# Editing a minibinder against a ubiquitin-like domain

The target was a ubiquitin-like domain-containing protein from Clupeocephala, possibly a single domain of it. The site comprised several β-strands and their adjoining loops.

Target sequence: GGATSFCPINGHTIHLDNDLKTVSAYGLSSGTSVSLLILSRPVPFQVFIKNEKGQTETYDVTEDETVDSLQRKIFNKQRTPGDQQRLIYSGRQLESKKKLKDYDITSGSTIYMTLCLRGG

The starting binder, a helical minibinder of 88 residues, had no reliably modelled position on the target.

Starting sequence: NKKIFENFVDNIIYFLESGMDSPSNARILLEAAKDTKSKKAIKILRYYAYYVDEIKSEKEARRFIRFARKNGVSKRILRKLRRVMLGQ

Predicted complex (target, then binder):
């Protein structure tokens, strides 16, 4: 027969792998586990960083990435040291230990960079 | 909209307190405000950018603070603005 392979892990999953019905009849719900693993992986997206000179660069990030991680990517590309980067999104200064998703940063977001003057 | 506006005012105070009130930083902050489409944030950042770009004066500082008050900046923040812009 037809077996249903609805196997949620720690969450509510309504869209079940109906395309795995015949596999489930043969002992598998592992297709469901594989699907959940794939869905749990962060999906990279692009953000724009606009610096104080008006230059815009594109960066690939994930929502679980920390601001500190993004700051290192900015340093690697633009050579601005992370401790001089003041990143602003929606009027909020991004804190280095927070994640991008904590600020609702999504694909296509523009993050604005100002420079932190030493000794201010 | 009120949250976005207050965030930008907090950034203005931070820049003034830390000496990061350069014209280039002010222009970027204004660009960030325009991206949010918050009319209040755009207005106050235009005033801030002009204040930073022009010869800073007590008259312009008082004009800026008056504008911030009219746009609902809290008394606590107004006190900080007066201290940073007028008490130095």

All structures and changes in binding came from computation, not experiment. Each round edited the best design so far, called the parent sequence, and was compared with it.

## Round 1: Asn7Gln and Phe15Ser

Asn7Gln and Phe15Ser altered two residues of binder helix 1, neither with defined contacts. The predicted affinity trailed that of the parent sequence. The variant could not be placed reliably either, so contacts offered no explanation.

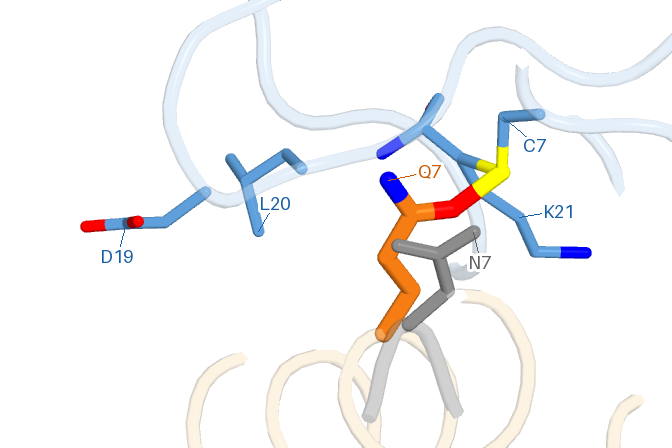
Asn7Gln, with the old side chain in gray, the new in orange, and target Cys7, Asp19, Leu20 and Lys21 in blue. Each close-up shows one of several predicted models, with close polar atoms joined by dashes; the text goes by what most predictions agree on, which may be fewer bonds.

## Round 2: Ser24Ala and Ile28Thr

Ser24Ala and Ile28Thr changed helix 2, where contacts were likewise undefined. The pair helped predicted binding and was carried forward. The binder now settled with Ala24 against target Glu52 and Thr28 against target Tyr112 and Thr114. Threonine, smaller and more polar than isoleucine, may have better suited these hydroxyl-bearing neighbours, although the two edits were not separated.

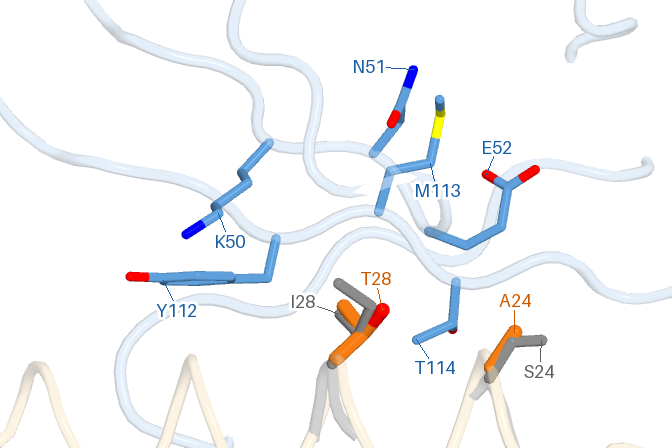
Ser24Ala and Ile28Thr with target Glu52, Tyr112 and Thr114.

## Round 3: Asn7Phe and Thr28Ala

Asn7Phe enlarged a residue touching target Gly91, and Thr28Ala shortened the one against target Tyr112 and Thr114. Owing to these edits, the modelled complex weakened greatly. Its defined arrangement disappeared, perhaps because phenylalanine crowded the loop or alanine left a gap.

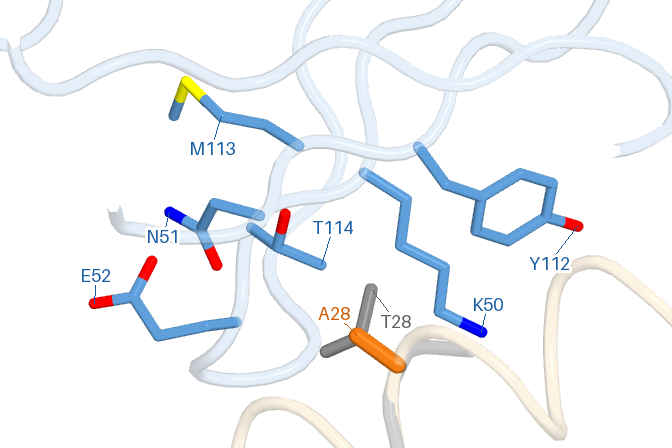
Thr28Ala with target Tyr112, Met113 and Thr114.

## Round 4: Asn25Asp and Lys56Met

Asn25Asp changed a helix 2 residue that lay against target Thr114 and hydrogen-bonded to the Leu115 backbone; Lys56Met changed a loop residue without lasting contacts. Predicted affinity fell far below that of the parent sequence. No reliable placement emerged. Aspartate lacks asparagine's hydrogen-bond donor, which may have cost the backbone bond.

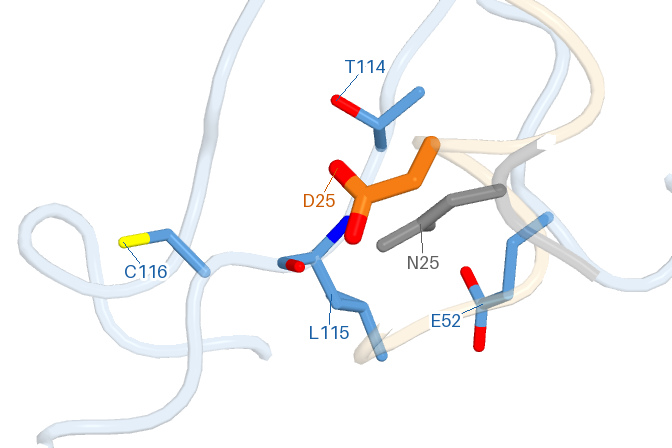
Asn25Asp with target Glu52, Thr114 and Leu115.

## Round 5: Asn7Arg and Asp35Gln

Asn7Arg replaced the neighbour of target Gly91, and Asp35Gln a helix 2 residue resting on target Tyr112. Together they strongly hindered predicted binding. The binder's position became uncertain. Both edits made it more positive, possibly a poor match for a site containing several arginines.

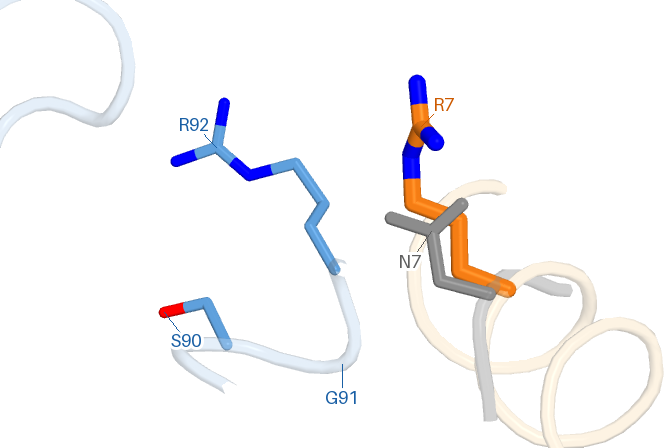
Asn7Arg with target Ser90, Gly91 and Arg92.

## Round 6: Ile4Ala and Asn11Asp

In helix 1, Ile4Ala trimmed a residue that grazed target Ser90, while Asn11Asp replaced one hydrogen-bonded to the target Gly91 backbone. With these edits, the modelled complex weakened. It had no settled geometry, plausibly because a charge was poorly tolerated at position 11, though the trimming may have contributed.

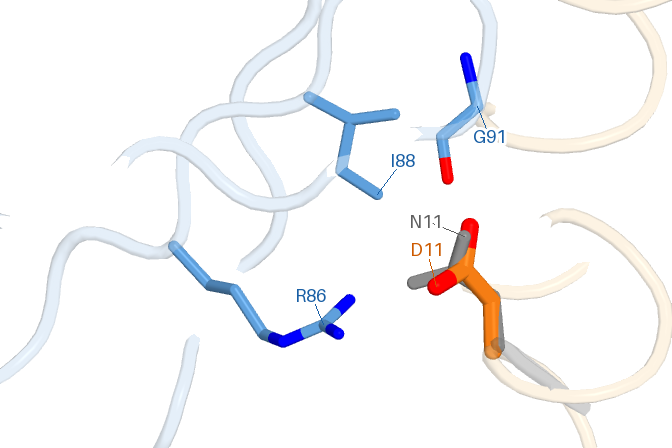
Asn11Asp with target Arg86, Ile88 and Gly91.

## Round 7: Phe8Leu

Phe8Leu removed a helix 1 ring lying on target Ser90 and Gly91. The computed affinity trailed that of the parent sequence. The variant lacked a clear placement, suggesting that a flat ring covered this loop better than a smaller, branched side chain.

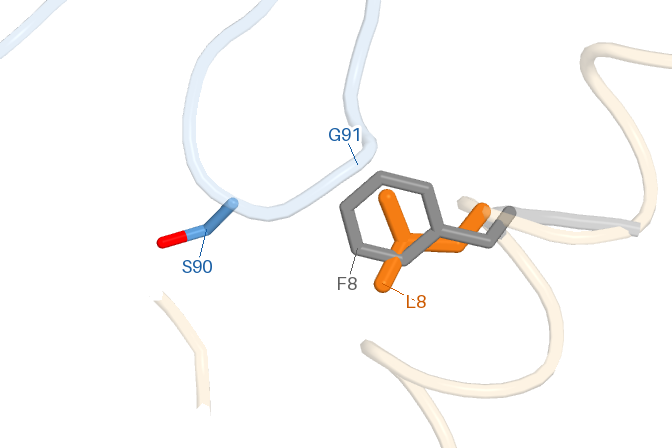
Phe8Leu with target Ser90 and Gly91.

## Round 8: Leu29Trp and Ala32Gly

In helix 2, Leu29Trp enlarged a residue that brushed target Ile88, and Ala32Gly removed a methyl group from beside target Tyr112. The pair severely hindered predicted binding. No dependable interface remained; tryptophan may have been too bulky, or glycine may have loosened the helix.

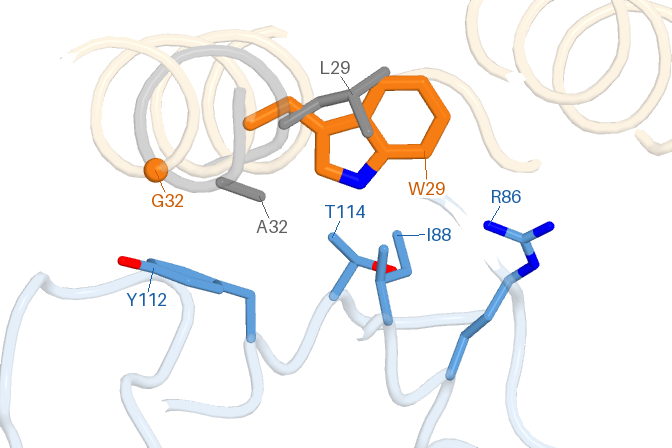
Leu29Trp and Ala32Gly with target Ile88 and Tyr112.

## Round 9: Tyr14Gln and Asn25Val

Tyr14Gln replaced a helix 1 ring touching target Arg86, and Asn25Val removed the amide bonded to target Leu115. Owing to these edits, the modelled complex weakened sharply. New contacts could not be assigned. Valine's side chain cannot hydrogen-bond, a likely but unisolated cause.

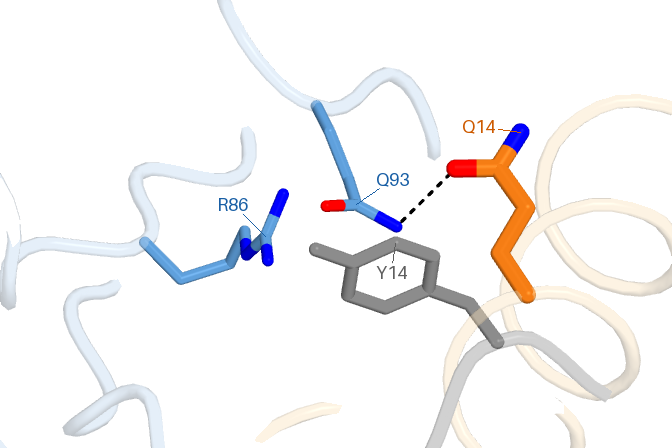
Tyr14Gln with target Arg86 and Gln93.

## Round 10: Tyr14Met

Tyr14Met exchanged the same ring beside target Arg86 for a flexible, nonpolar chain. Predicted affinity roughly equalled that of the parent sequence, which was retained. Met14 touched target Gln93 instead, suggesting that the ring was dispensable.

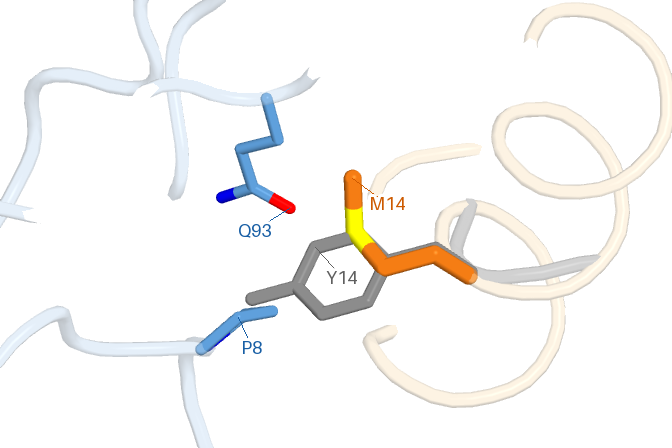
Tyr14Met with target Pro8 and Gln93.

## Round 11: Asn11Leu

Asn11Leu replaced the amide bonded to the target Gly91 backbone with a hydrocarbon of similar size. The edit greatly helped predicted binding and was kept. Leu11 nestled against target Ile88 and Gly91, and binder Phe15 also reached Ile88. Binder Tyr14 and Met20 lost contact with target Arg86 and Thr114, respectively. Burying the hydrophobic Ile88 probably outweighed these losses and the missing hydrogen bond.

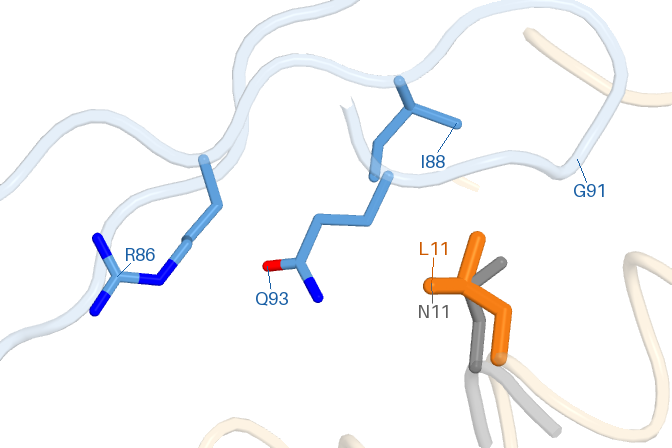
Asn11Leu with target Arg86, Ile88, Gly91 and Gln93.

## Round 12: Thr28Leu

Thr28Leu enlarged the residue against target Tyr112 and Thr114 and removed its hydroxyl. Owing to this edit alone, the modelled complex weakened greatly. The binder lacked a reliable position, as had the designs carrying isoleucine or alanine here. This spot appeared to favor threonine's intermediate size, its polarity, or both.

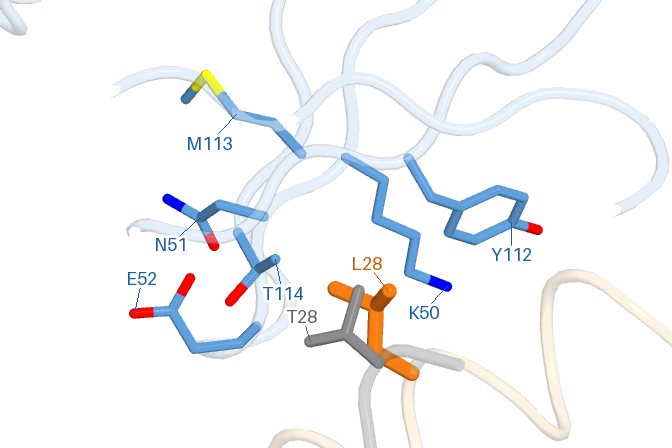
Thr28Leu with target Tyr112, Met113 and Thr114.

## Round 13: Lys2Arg and Phe15Tyr

In helix 1, Lys2Arg changed a residue without lasting contacts, and Phe15Tyr added a hydroxyl to the ring on target Ile88 and Thr114. Predicted affinity exceeded that of the parent sequence, and both edits were kept. Tyr15 left Ile88 but stayed against Thr114 and hydrogen-bonded to it, while binder Tyr14 lost a contact with target Gln93. The new bond was the likelier cause, since Arg2 remained unengaged, but it was not tested alone.

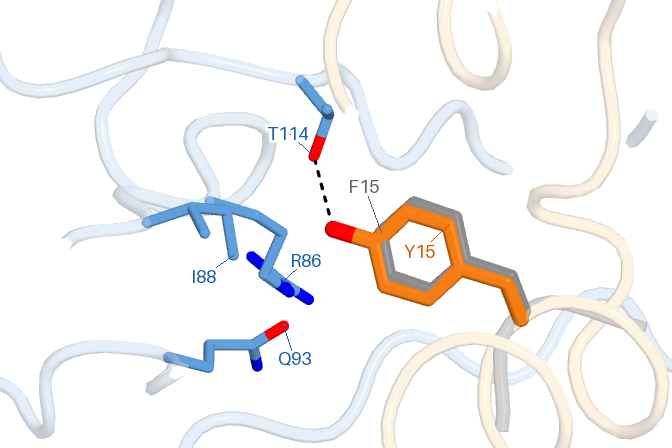
Phe15Tyr with target Ile88, Gln93 and Thr114.

## Round 14: Glu17Thr and Asn25Tyr

Glu17Thr altered a helix 1 residue outside the interface, and Asn25Tyr replaced the partner of target Thr114 and Leu115. The pair strongly hindered predicted binding. Thr17 stayed unengaged, while Tyr25 touched target Glu52, Thr114 and Leu115 without the backbone hydrogen bond. Other contacts shifted: binder Asn7 gained a bond to target Gly91, but Leu11 left that glycine and Tyr15 no longer lay against target Thr114. As in rounds 4 and 9, losing the amide probably mattered, although a second edit was present each time.

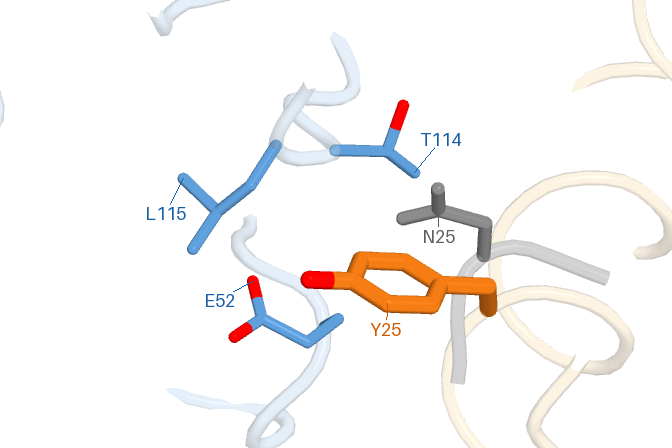
Asn25Tyr with target Glu52, Thr114 and Leu115.

## Round 15: Ile44Leu and Glu54Ser

Ile44Leu and Glu54Ser changed helix 3 residues with no persistent target contacts. With these edits, the modelled complex strengthened, and both were carried forward. Neither new residue engaged the target, although binder Tyr15 gained a hydrogen bond to target Gln93. The contacts did not explain how this presumably indirect effect arose.

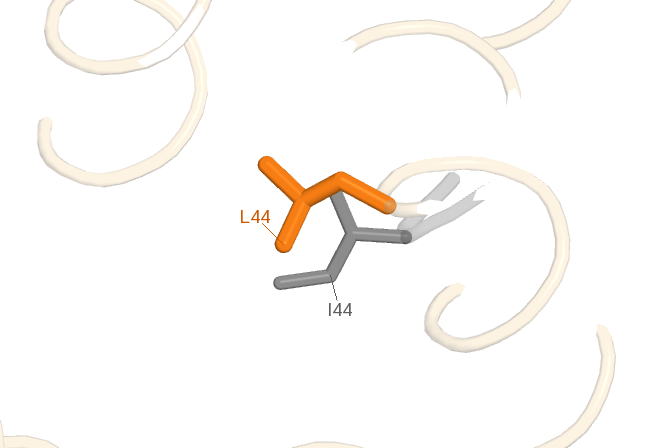
Ile44Leu, with no target residue near enough to be drawn.

## Round 16: Lys59Arg

Lys59Arg changed a helix 4 residue outside the interface. Predicted affinity about equalled that of the parent sequence, which was retained. Arg59 kept the charge and also made no lasting contact, probably leaving the interface undisturbed.

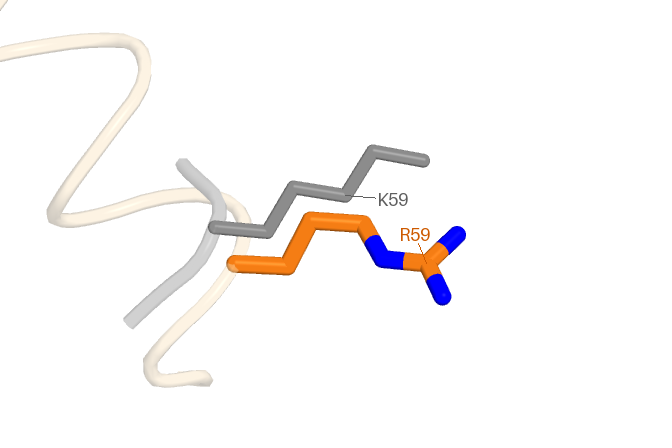
Lys59Arg, with no target residue near enough to be drawn.

## The final design and the target's preferences

The best design came from round 15 and carried Lys2Arg, Asn11Leu, Phe15Tyr, Ser24Ala, Ile28Thr, Ile44Leu and Glu54Ser. It was predicted to bind far better than the starting design, through a confidently modelled interface.

Final sequence: NRKIFENFVDLIIYYLESGMDSPANARTLLEAAKDTKSKKAIKLLRYYAYYVDSIKSEKEARRFIRFARKNGVSKRILRKLRRVMLGQ

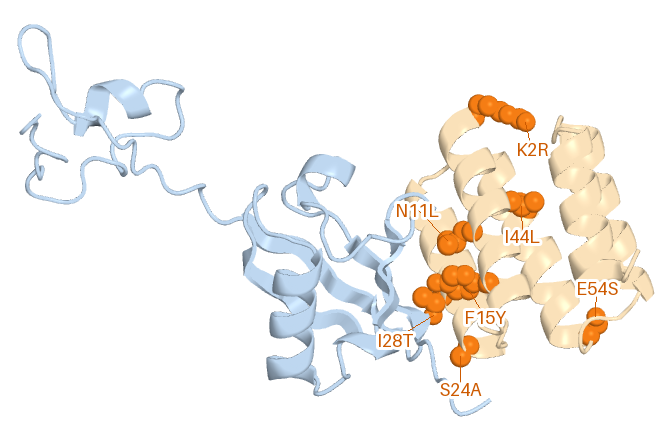
The final complex, with the target in pale blue, the binder in pale orange and side chains that differ from the start as orange spheres.

The predictions favored an interface carried by binder helices 1 and 2, with the intervening Met20 against target Arg86 and Cys116. In helix 1, they favored the Asn7 amide and the Phe8 ring along the target's Ser90–Arg92 loop, hydrophobic Leu11 over target Ile88, and Tyr15 hydrogen-bonded to target Gln93 and Thr114. In helix 2, they favored the Asn25 amide at the target's Leu115 backbone and compact, polar Thr28 against target Tyr112 and Thr114. Binder Leu29 touched Ile88, while Glu31, Ala32 and Asp35 surrounded Tyr112, the aspartate adding a hydrogen bond.

Single edits argued against leucine at binder positions 8 and 28. Less conclusively, paired edits argued against replacing Asn25 or Asp35, and against bulky residues at 7 or 29, aspartate at 11, alanine at 28 and glycine at 32.